Changing a minibinder against beta-hydroxyacyl-ACP dehydratase

The target is a bacterial beta-hydroxyacyl-ACP dehydratase.

Target sequence: MRFFLLDRVTELVPGKHAVGIKCVTLTDQTLHDHFPEHPIFPGTLLVEGMAQLAGLLLEATLKEDGKPVRRAILGQIDKAKFKGPAVPGDRIRITARIQTTLEAAARVEVEAHVEDTRIAHATLTFMMREVASERVHEERRALYRLWTAGLSVPIP

Starting binder, the first template: GVEEKIDRLYDEFVKEKKGKITPKVKEALESVLEEVKSNAEEYSEDETLDLLQTLLQAAFNVYRNQ

Modelled complex:
């Protein structure tokens, strides 16, 4: 079963930043809690959602018409801090901001907020690779179209 | 200079990972090294060395599982 770690991308500015949303609900299959009275959205899945947003931002930034698509693969997480759990009813706002881009690699700063409270931040380093599998590309594009419905930025 | 420190950091990284560096990993590490050297003028010395360290680790992590 697929876990949706982002519900919507609300801003996508290639070369600069992106903003995404994850809403936490009681029916969310990502709530792994052996204390059912206190369900939380795990920090590890939050980082995965942050990485998915950052990857989309990088892939959109490095898209070149007529050239093979490169995909962002997370290689390193640095300076990660988690200051509070997200719980059902929370709307997590995830931001990704490009710090550095090179030909084959990039660093992105990511943060997550519930209202005005920052609940997580990290620096993520990606390798940008060509991927031969058309199936992988079709699956990635389908997901990106779902997240970016209503945005006009070309999707890799 | 910074070129000397870049080379030292790279050599230390490779030595630390000895035995775990496949040809694919080595190719990726060398690509990172060349990119950082080509862009070193865009950053301070400390920024360049930090960038190199994080990119080498990222390349190692990505390509060791390939």
């Amino acid at each position: 079963m697929r876990f949706f770690l982002l519900d919507r991308v609300t801003e996508l500015v290639p070369g600069k930043h992106a903003v995404g949303i994850k809403c936490v609900t009681l029916t969310d299959q990502t709530l792994h809690d052996h204390f059912p009275e206190h369900p939380i959205f795990p920090g590890t899945l939050l980082v995965e959602g942050m990485a998915q947003l950052a990857g989309l931002l990088l892939e959109a930034t490095l898209k070149e018409d007529g050239k093979p698509v490169r995909r962002a693969i997370l290689g390193q997480i640095d300076k990660a801090k988690f200051k509070g759990p997200a719980v059902p009813g929370d709307r997590i706002r995830i931001t990704a901001r490009i710090q550095t881009t090179l030909e084959a690699a990039a660093r992105v700063e990511v943060e997550a907020h519930v209202e005005d409270t920052r609940i997580a931040h990290a620096t993520l380093t990606f390798m940008m690779r060509e991927v031969a599998s058309e199936r992988v590309h079709e699956e990635r594009r389908a997901l990106y179209r779902l997240w970016t419905a209503g945005l006009s930025v070309p999707i890799p | 200079g910074v070129e000397e420190k870049i080379d030292r950091l790279y050599d230390e990284f490779v030595k630390e990972k000895k035995g775990k560096i496949t040809p694919k990993v080595k190719e990726a590490l060398e690509s990172v090294l060349e990119e950082v050297k080509s862009n070193a003028e865009e950053y301070s010395e400390d920024e360049t060395l930090d960038l190199l360290q994080t990119l080498l680790q990222a390349a190692f992590n990505v390509y060791r599982n390939q």

All structures and binding outcomes here come from prediction, not from measurement.

Once L51E+A58G is made, the predicted interaction with the target is severely undermined. In the template's third helix, L51 rests against target T100 and R107, and A58 against target G75 and T125. The variant cannot be placed reliably on the target. Glutamate takes away hydrophobic surface, while glycine removes a methyl group and tends to destabilize helices, so either could be responsible. The template stays.

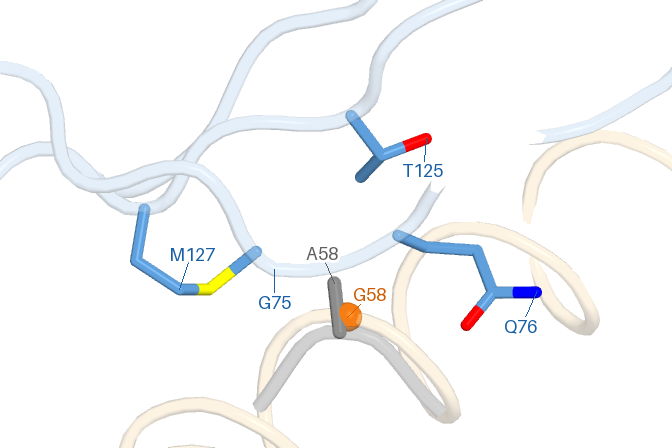
Binder change A58G near target G75, T125 and M127, with the old side chain in gray, the new in orange and target residues in blue. The close-ups each come from a single predicted structure, whose polar contacts are dashed; the description keeps to bonds found in a majority of the models.

Against the template, the L51F+Q66T variant loses on predicted affinity. Binder F51 keeps leucine's contacts with target T100 and R107 and reaches L102, while binder T54 picks up target T125. However, binder Q66 hydrogen-bonds to and lies against target R129, which the shorter threonine only grazes. That loss may outweigh the added packing, though the ring could also fit less well. Neither change is kept.

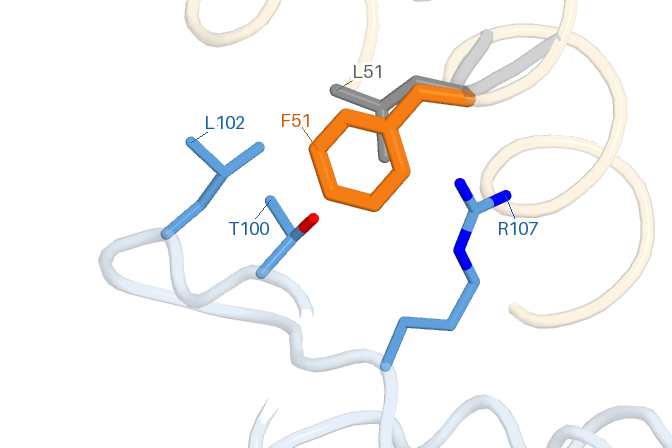
Binder change L51F beside target T100, L102 and R107.

Variant E42K+D50E is predicted to enhance affinity. Binder position 42, in the second helix, has no lasting target contact before or after. In the third helix, D50 forms a salt bridge with target R107, and E50, longer by a methylene, bridges to K79 as well. Binder T54 also gains contact with target T125. Better reach into this basic patch is the likely explanation, although D50E is not tested alone. This variant becomes the template.

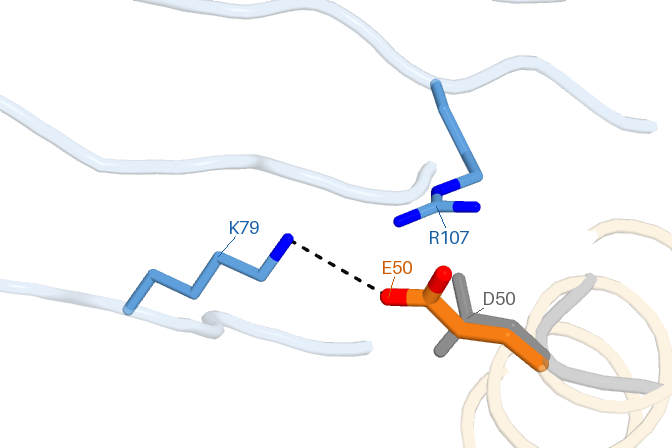
Binder change D50E beside target K79 and R107.

The modelled effect of E50L+N61W on binding is strongly detrimental, and no dependable bound arrangement emerges. Leucine cannot form binder E50's salt bridges with target K79 and R107. Further along that helix, N61 hydrogen-bonds to target Q76 and the backbone of G75, a close polar fit that bulky tryptophan probably cannot reproduce. The template is unchanged.

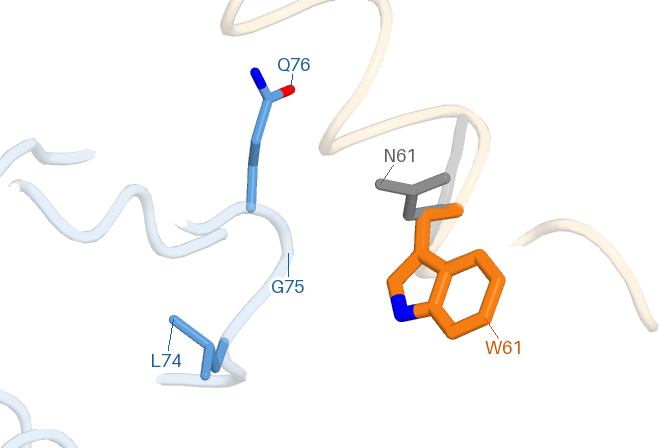
Binder change N61W near target L74, G75 and Q76.

With E50T+Y63F, the binder is expected to hold the target more loosely. Short, neutral T50 gives up the salt bridges and has no stable target contact, and neighboring L51 loses touch with target R107. Near the end of the third helix, F63 retains tyrosine's packing against target R129 and adds M127. The contacts therefore point toward position 50 as the cost. Both changes are dropped.

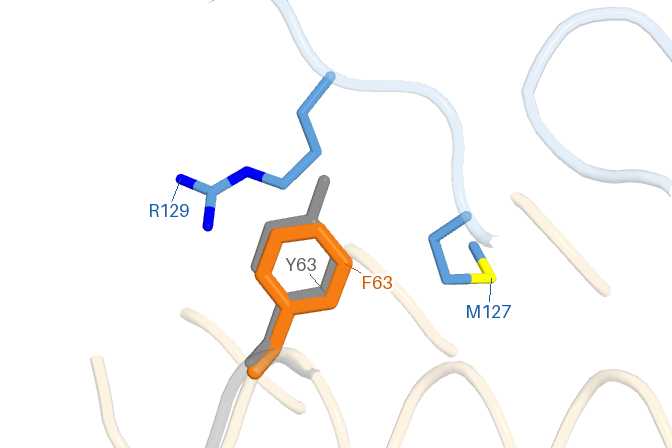
Binder change Y63F beside target M127 and R129.

The prediction is that E50N+L51I weakens binding. Binder N50 offers a hydrogen bond to target R107 in place of the salt bridges, and I51 keeps target T100 but loses R107. Elsewhere, binder T54 leaves target T125, while binder L55 gains target L102 and R107, and binder Y63 gains target M127. This redistributed packing apparently cannot make up for the lost charge and contacts, so the template stands.

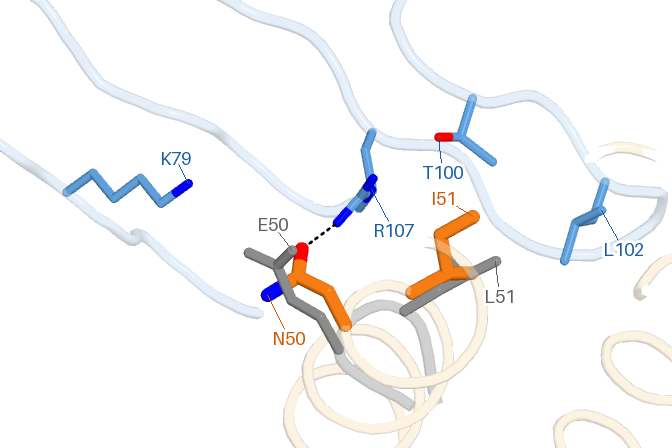
Binder changes E50N+L51I among target K79, T100, L102 and R107.

Once A59N+N61L is made, the computed interaction is greatly weakened, leaving no trustworthy model of the complex. In the template, A59 lies against target M127, a nonpolar contact that probably suits a larger, polar asparagine poorly. Leucine at binder position 61 resembles asparagine in size, but its side chain cannot hydrogen-bond to target G75 or Q76. Neither change goes forward.

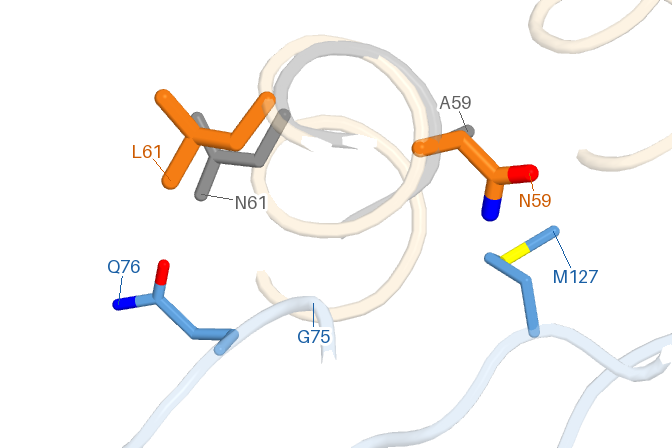
Binder changes A59N+N61L, with the variant laid onto the template's pose, near target G75, Q76 and M127.

Against the template, the V62L+Y63H variant loses heavily on predicted affinity and is set aside. Binder V62 normally nestles against target I73 and M127, and binder Y63 against target R129. The variant's placement is too uncertain to read new contacts. Leucine may be too long for valine's space, or histidine may cover the arginine less well than tyrosine does.

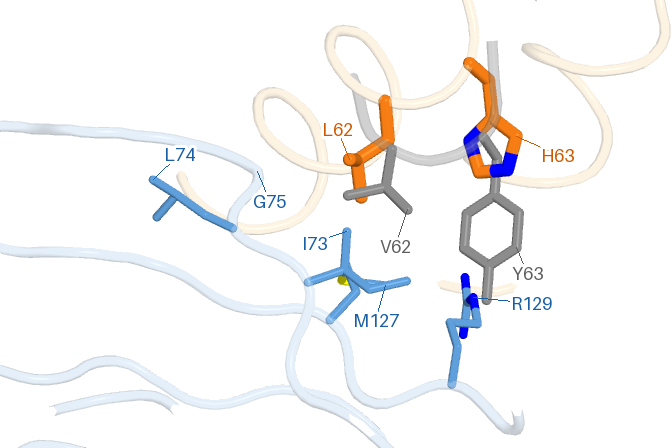
Binder changes V62L+Y63H near target I73, M127 and R129.

Variant E50S+V62Q is predicted to lower affinity sharply, and it too lacks a convincing bound position. Serine removes the charge that pairs with target K79 and R107, while glutamine brings a polar amide to the hydrophobic target residues I73 and M127. The binder's third helix plausibly loses its grip toward both ends. The template remains.

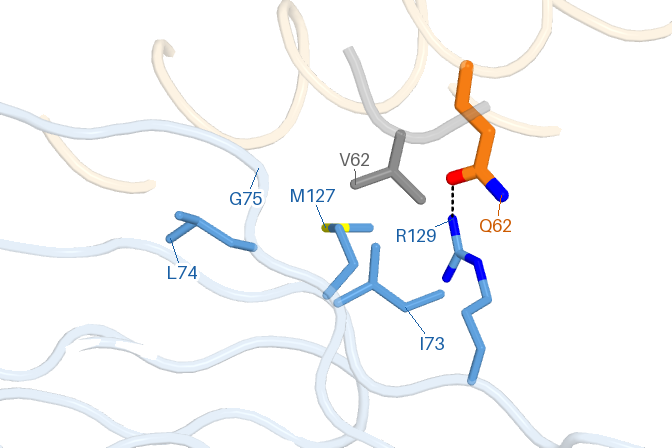
Binder change V62Q near target I73, G75 and M127.

The computed effect of T54V+Y63L on binding is very unfavorable. Midway along the third helix, V54 keeps threonine's contact with target T125 and adds R107, though it has no hydroxyl. Binder L63 scarcely reaches target R129, binder Q66 loses its hydrogen bond to that arginine, and binder K24 now puts a positive charge close to it. The disruption around R129 seems the likelier cause, but valine may contribute. Both changes are discarded.

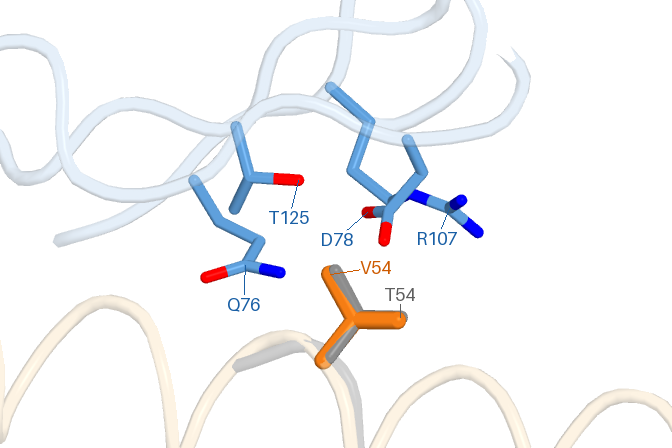
Binder change T54V beside target D78, R107 and T125.

With S31T+T54S, the binder is predicted to hold the target more tightly. In the second helix, S31 has no persistent target contact and T31 merely brushes target A104. Binder S54 trades threonine's packing against target T125 for a hydrogen bond to D78 and contact with R107, while binder Y63 gains target M127. Dropping the methyl group may free the hydroxyl to find a polar partner, though the changes are not separated. Both enter the template.

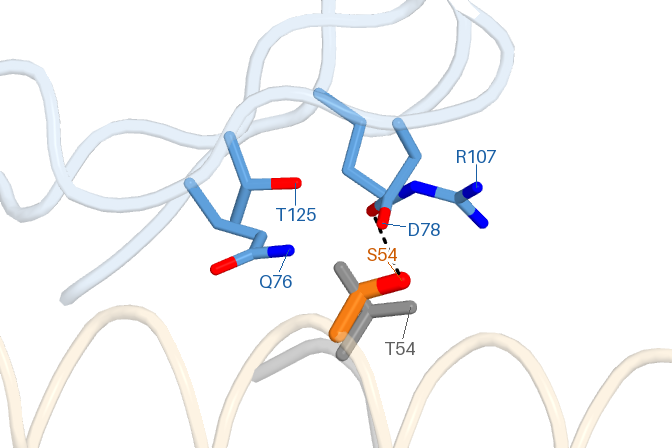
Binder change T54S beside target D78, R107 and T125.

The expectation is that E35H+E50Q greatly weakens binding. Binder E35, in the second helix, lies along the target loop of L102, E103 and A104 and hydrogen-bonds to the backbone of E103 and A104. Histidine still touches L102 and E103 but makes neither bond. Binder Q50 has glutamate's length without its charge and only skims target K79 and R107, suggesting that reach alone is insufficient there. The template is retained.

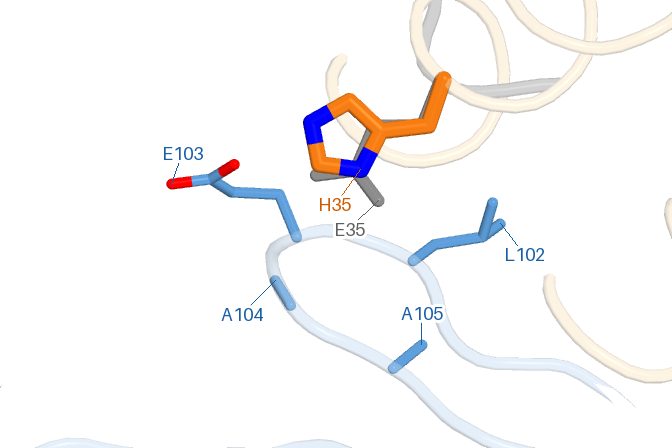
Binder change E35H beside target L102, E103 and A104.

Once E35Y+N39K is made, the modelled interaction is badly undermined. Binder Y35 keeps the backbone hydrogen bond to target E103 but loses hold of A104. A helical turn away, N39 sits against target L102, which K39 hardly meets, and binder Y63 also loses target M127. A carboxylate can accept hydrogen bonds from neighboring backbone NH groups, which may explain why glutamate suits this loop, although lysine could share the blame. Neither change is adopted.

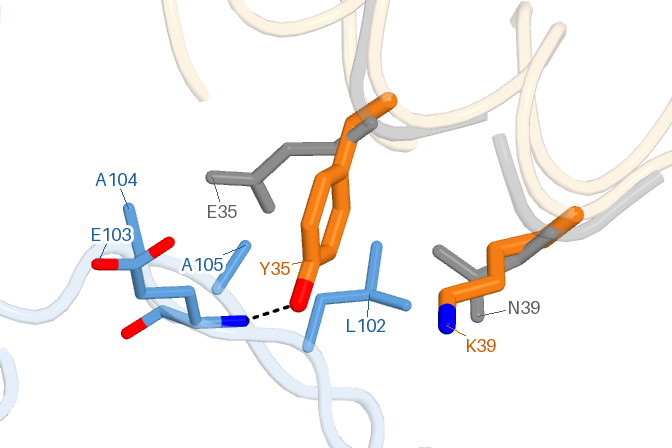
Binder changes E35Y+N39K beside target L102, E103 and A104.

Against the template, the T31I+V32Y variant loses by a wide margin on computed affinity. Binder I31 gives up threonine's faint touch on target A104. Where binder V32 only grazes target M127, Y32 presses against both M127 and A104. Binder Y43 gains target T100 and T101, and binder L51 gains target L102, but binder E35 loses its packing against target E103 and A104 and its bond to the E103 backbone. The large ring may be wedging E35 away from the loop, at a cost the new contacts do not repay. The template stays.

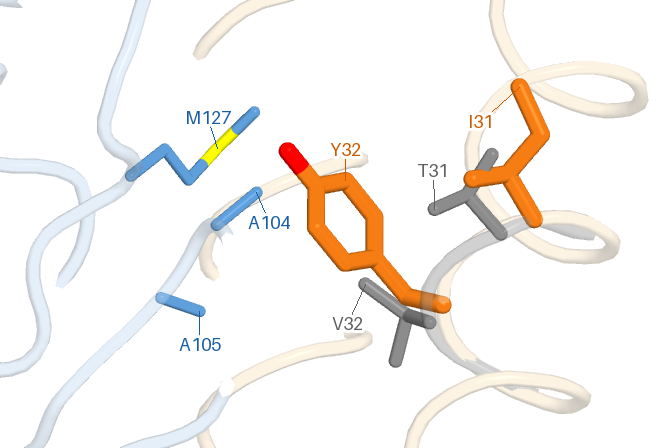
Binder changes T31I+V32Y near target A104, A105 and M127.

Variant K15E+L55A is predicted to raise affinity. Binder position 15, in the first helix, makes no sustained target contact with either side chain. In the third helix, L55 leans on target A105, whereas A55 only lightly touches A105, T125 and M127. Binder V36 now meets target L102, and binder Y43 lies against target T100 and hydrogen-bonds to the T101 backbone, although binder N61 loses its packing against target G75. The smaller side chain may let the binder settle against the target around L102, but a contribution from K15E cannot be excluded. This variant becomes the template.

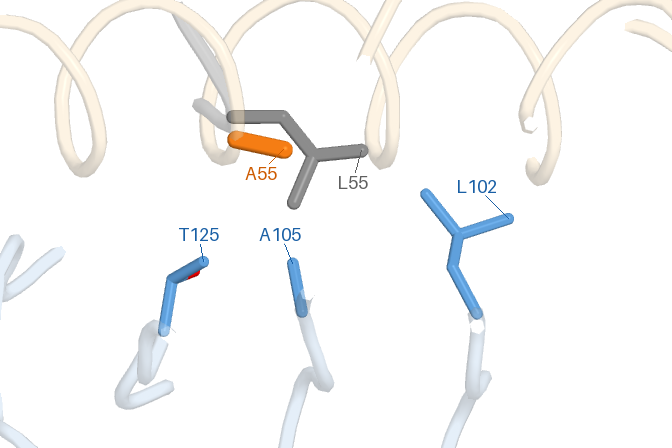
Binder change L55A near target L102, A105 and T125.

The predicted effect of E35L+E50R on binding is severely detrimental. Binder L35 retains contact with target A104 but cannot make glutamate's hydrogen bonds to the loop, and binder V36 loses target L102. Binder R50 replaces the salt bridges with a positive charge near target K79, presumably turning attraction into repulsion. Neither change is kept.

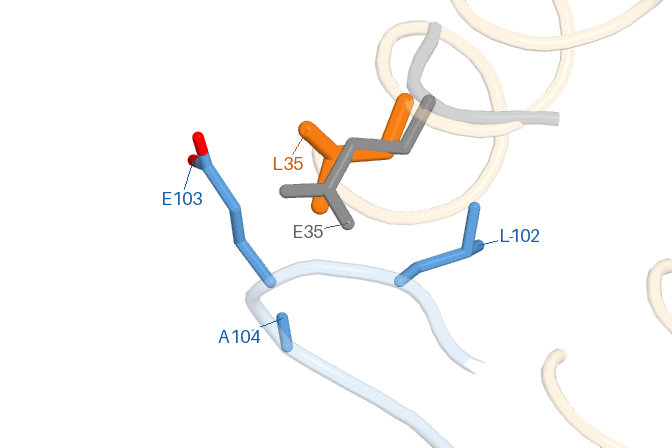
Binder change E35L beside target L102, E103 and A104.

The best design overall carries K15E+S31T+E42K+D50E+T54S+L55A. It is predicted to bind far better than the starting binder, and its interface is modelled with confidence.

Final sequence: GVEEKIDRLYDEFVEEKKGKITPKVKEALETVLEEVKSNAEKYSEDETLELLQSALQAAFNVYRNQ

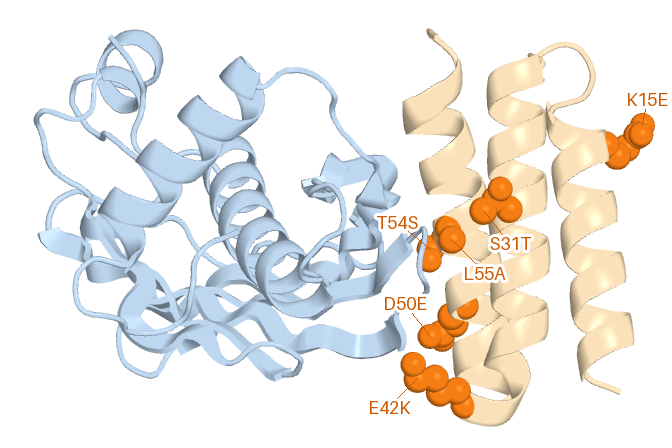
The whole final complex, with the target pale blue, the binder pale orange and the side chains that differ from the start as orange spheres.

The predictions favor a binder whose third helix lies on the target's strands while its second helix holds the loop from L102 to A104. Because changes come in pairs, preferences at single positions are inferences. The most consistent are glutamate at binder position 50, reaching target K79 and R107, and glutamate at 35, bonding to the backbone of target E103 and A104. Every variant that removes either acid fares worse.

Along the third helix, the favored binder has small side chains in the middle: serine at 54, which in the final model hydrogen-bonds to target R107 and T125, and alanine at 55, 58 and 59, near target T125 and M127. Around them, binder L51 and V62 supply hydrophobic packing, N61 bonds to target G75 and Q76, and the binder's aromatic Y63 and polar Q66 hold target R129. Binder V36, N39 and Y43 cover the target stretch from T100 to L102.

The predictions argue against a neutral or positive residue at binder position 50 and, more tentatively, against bulk at 32, a charge at 51, glycine at 58, hydrophobic replacements at 61, polar amides at 59 or 62, and changes that loosen the hold on target R129. Extra packing generally does not pay when it comes at the expense of these salt bridges and hydrogen bonds.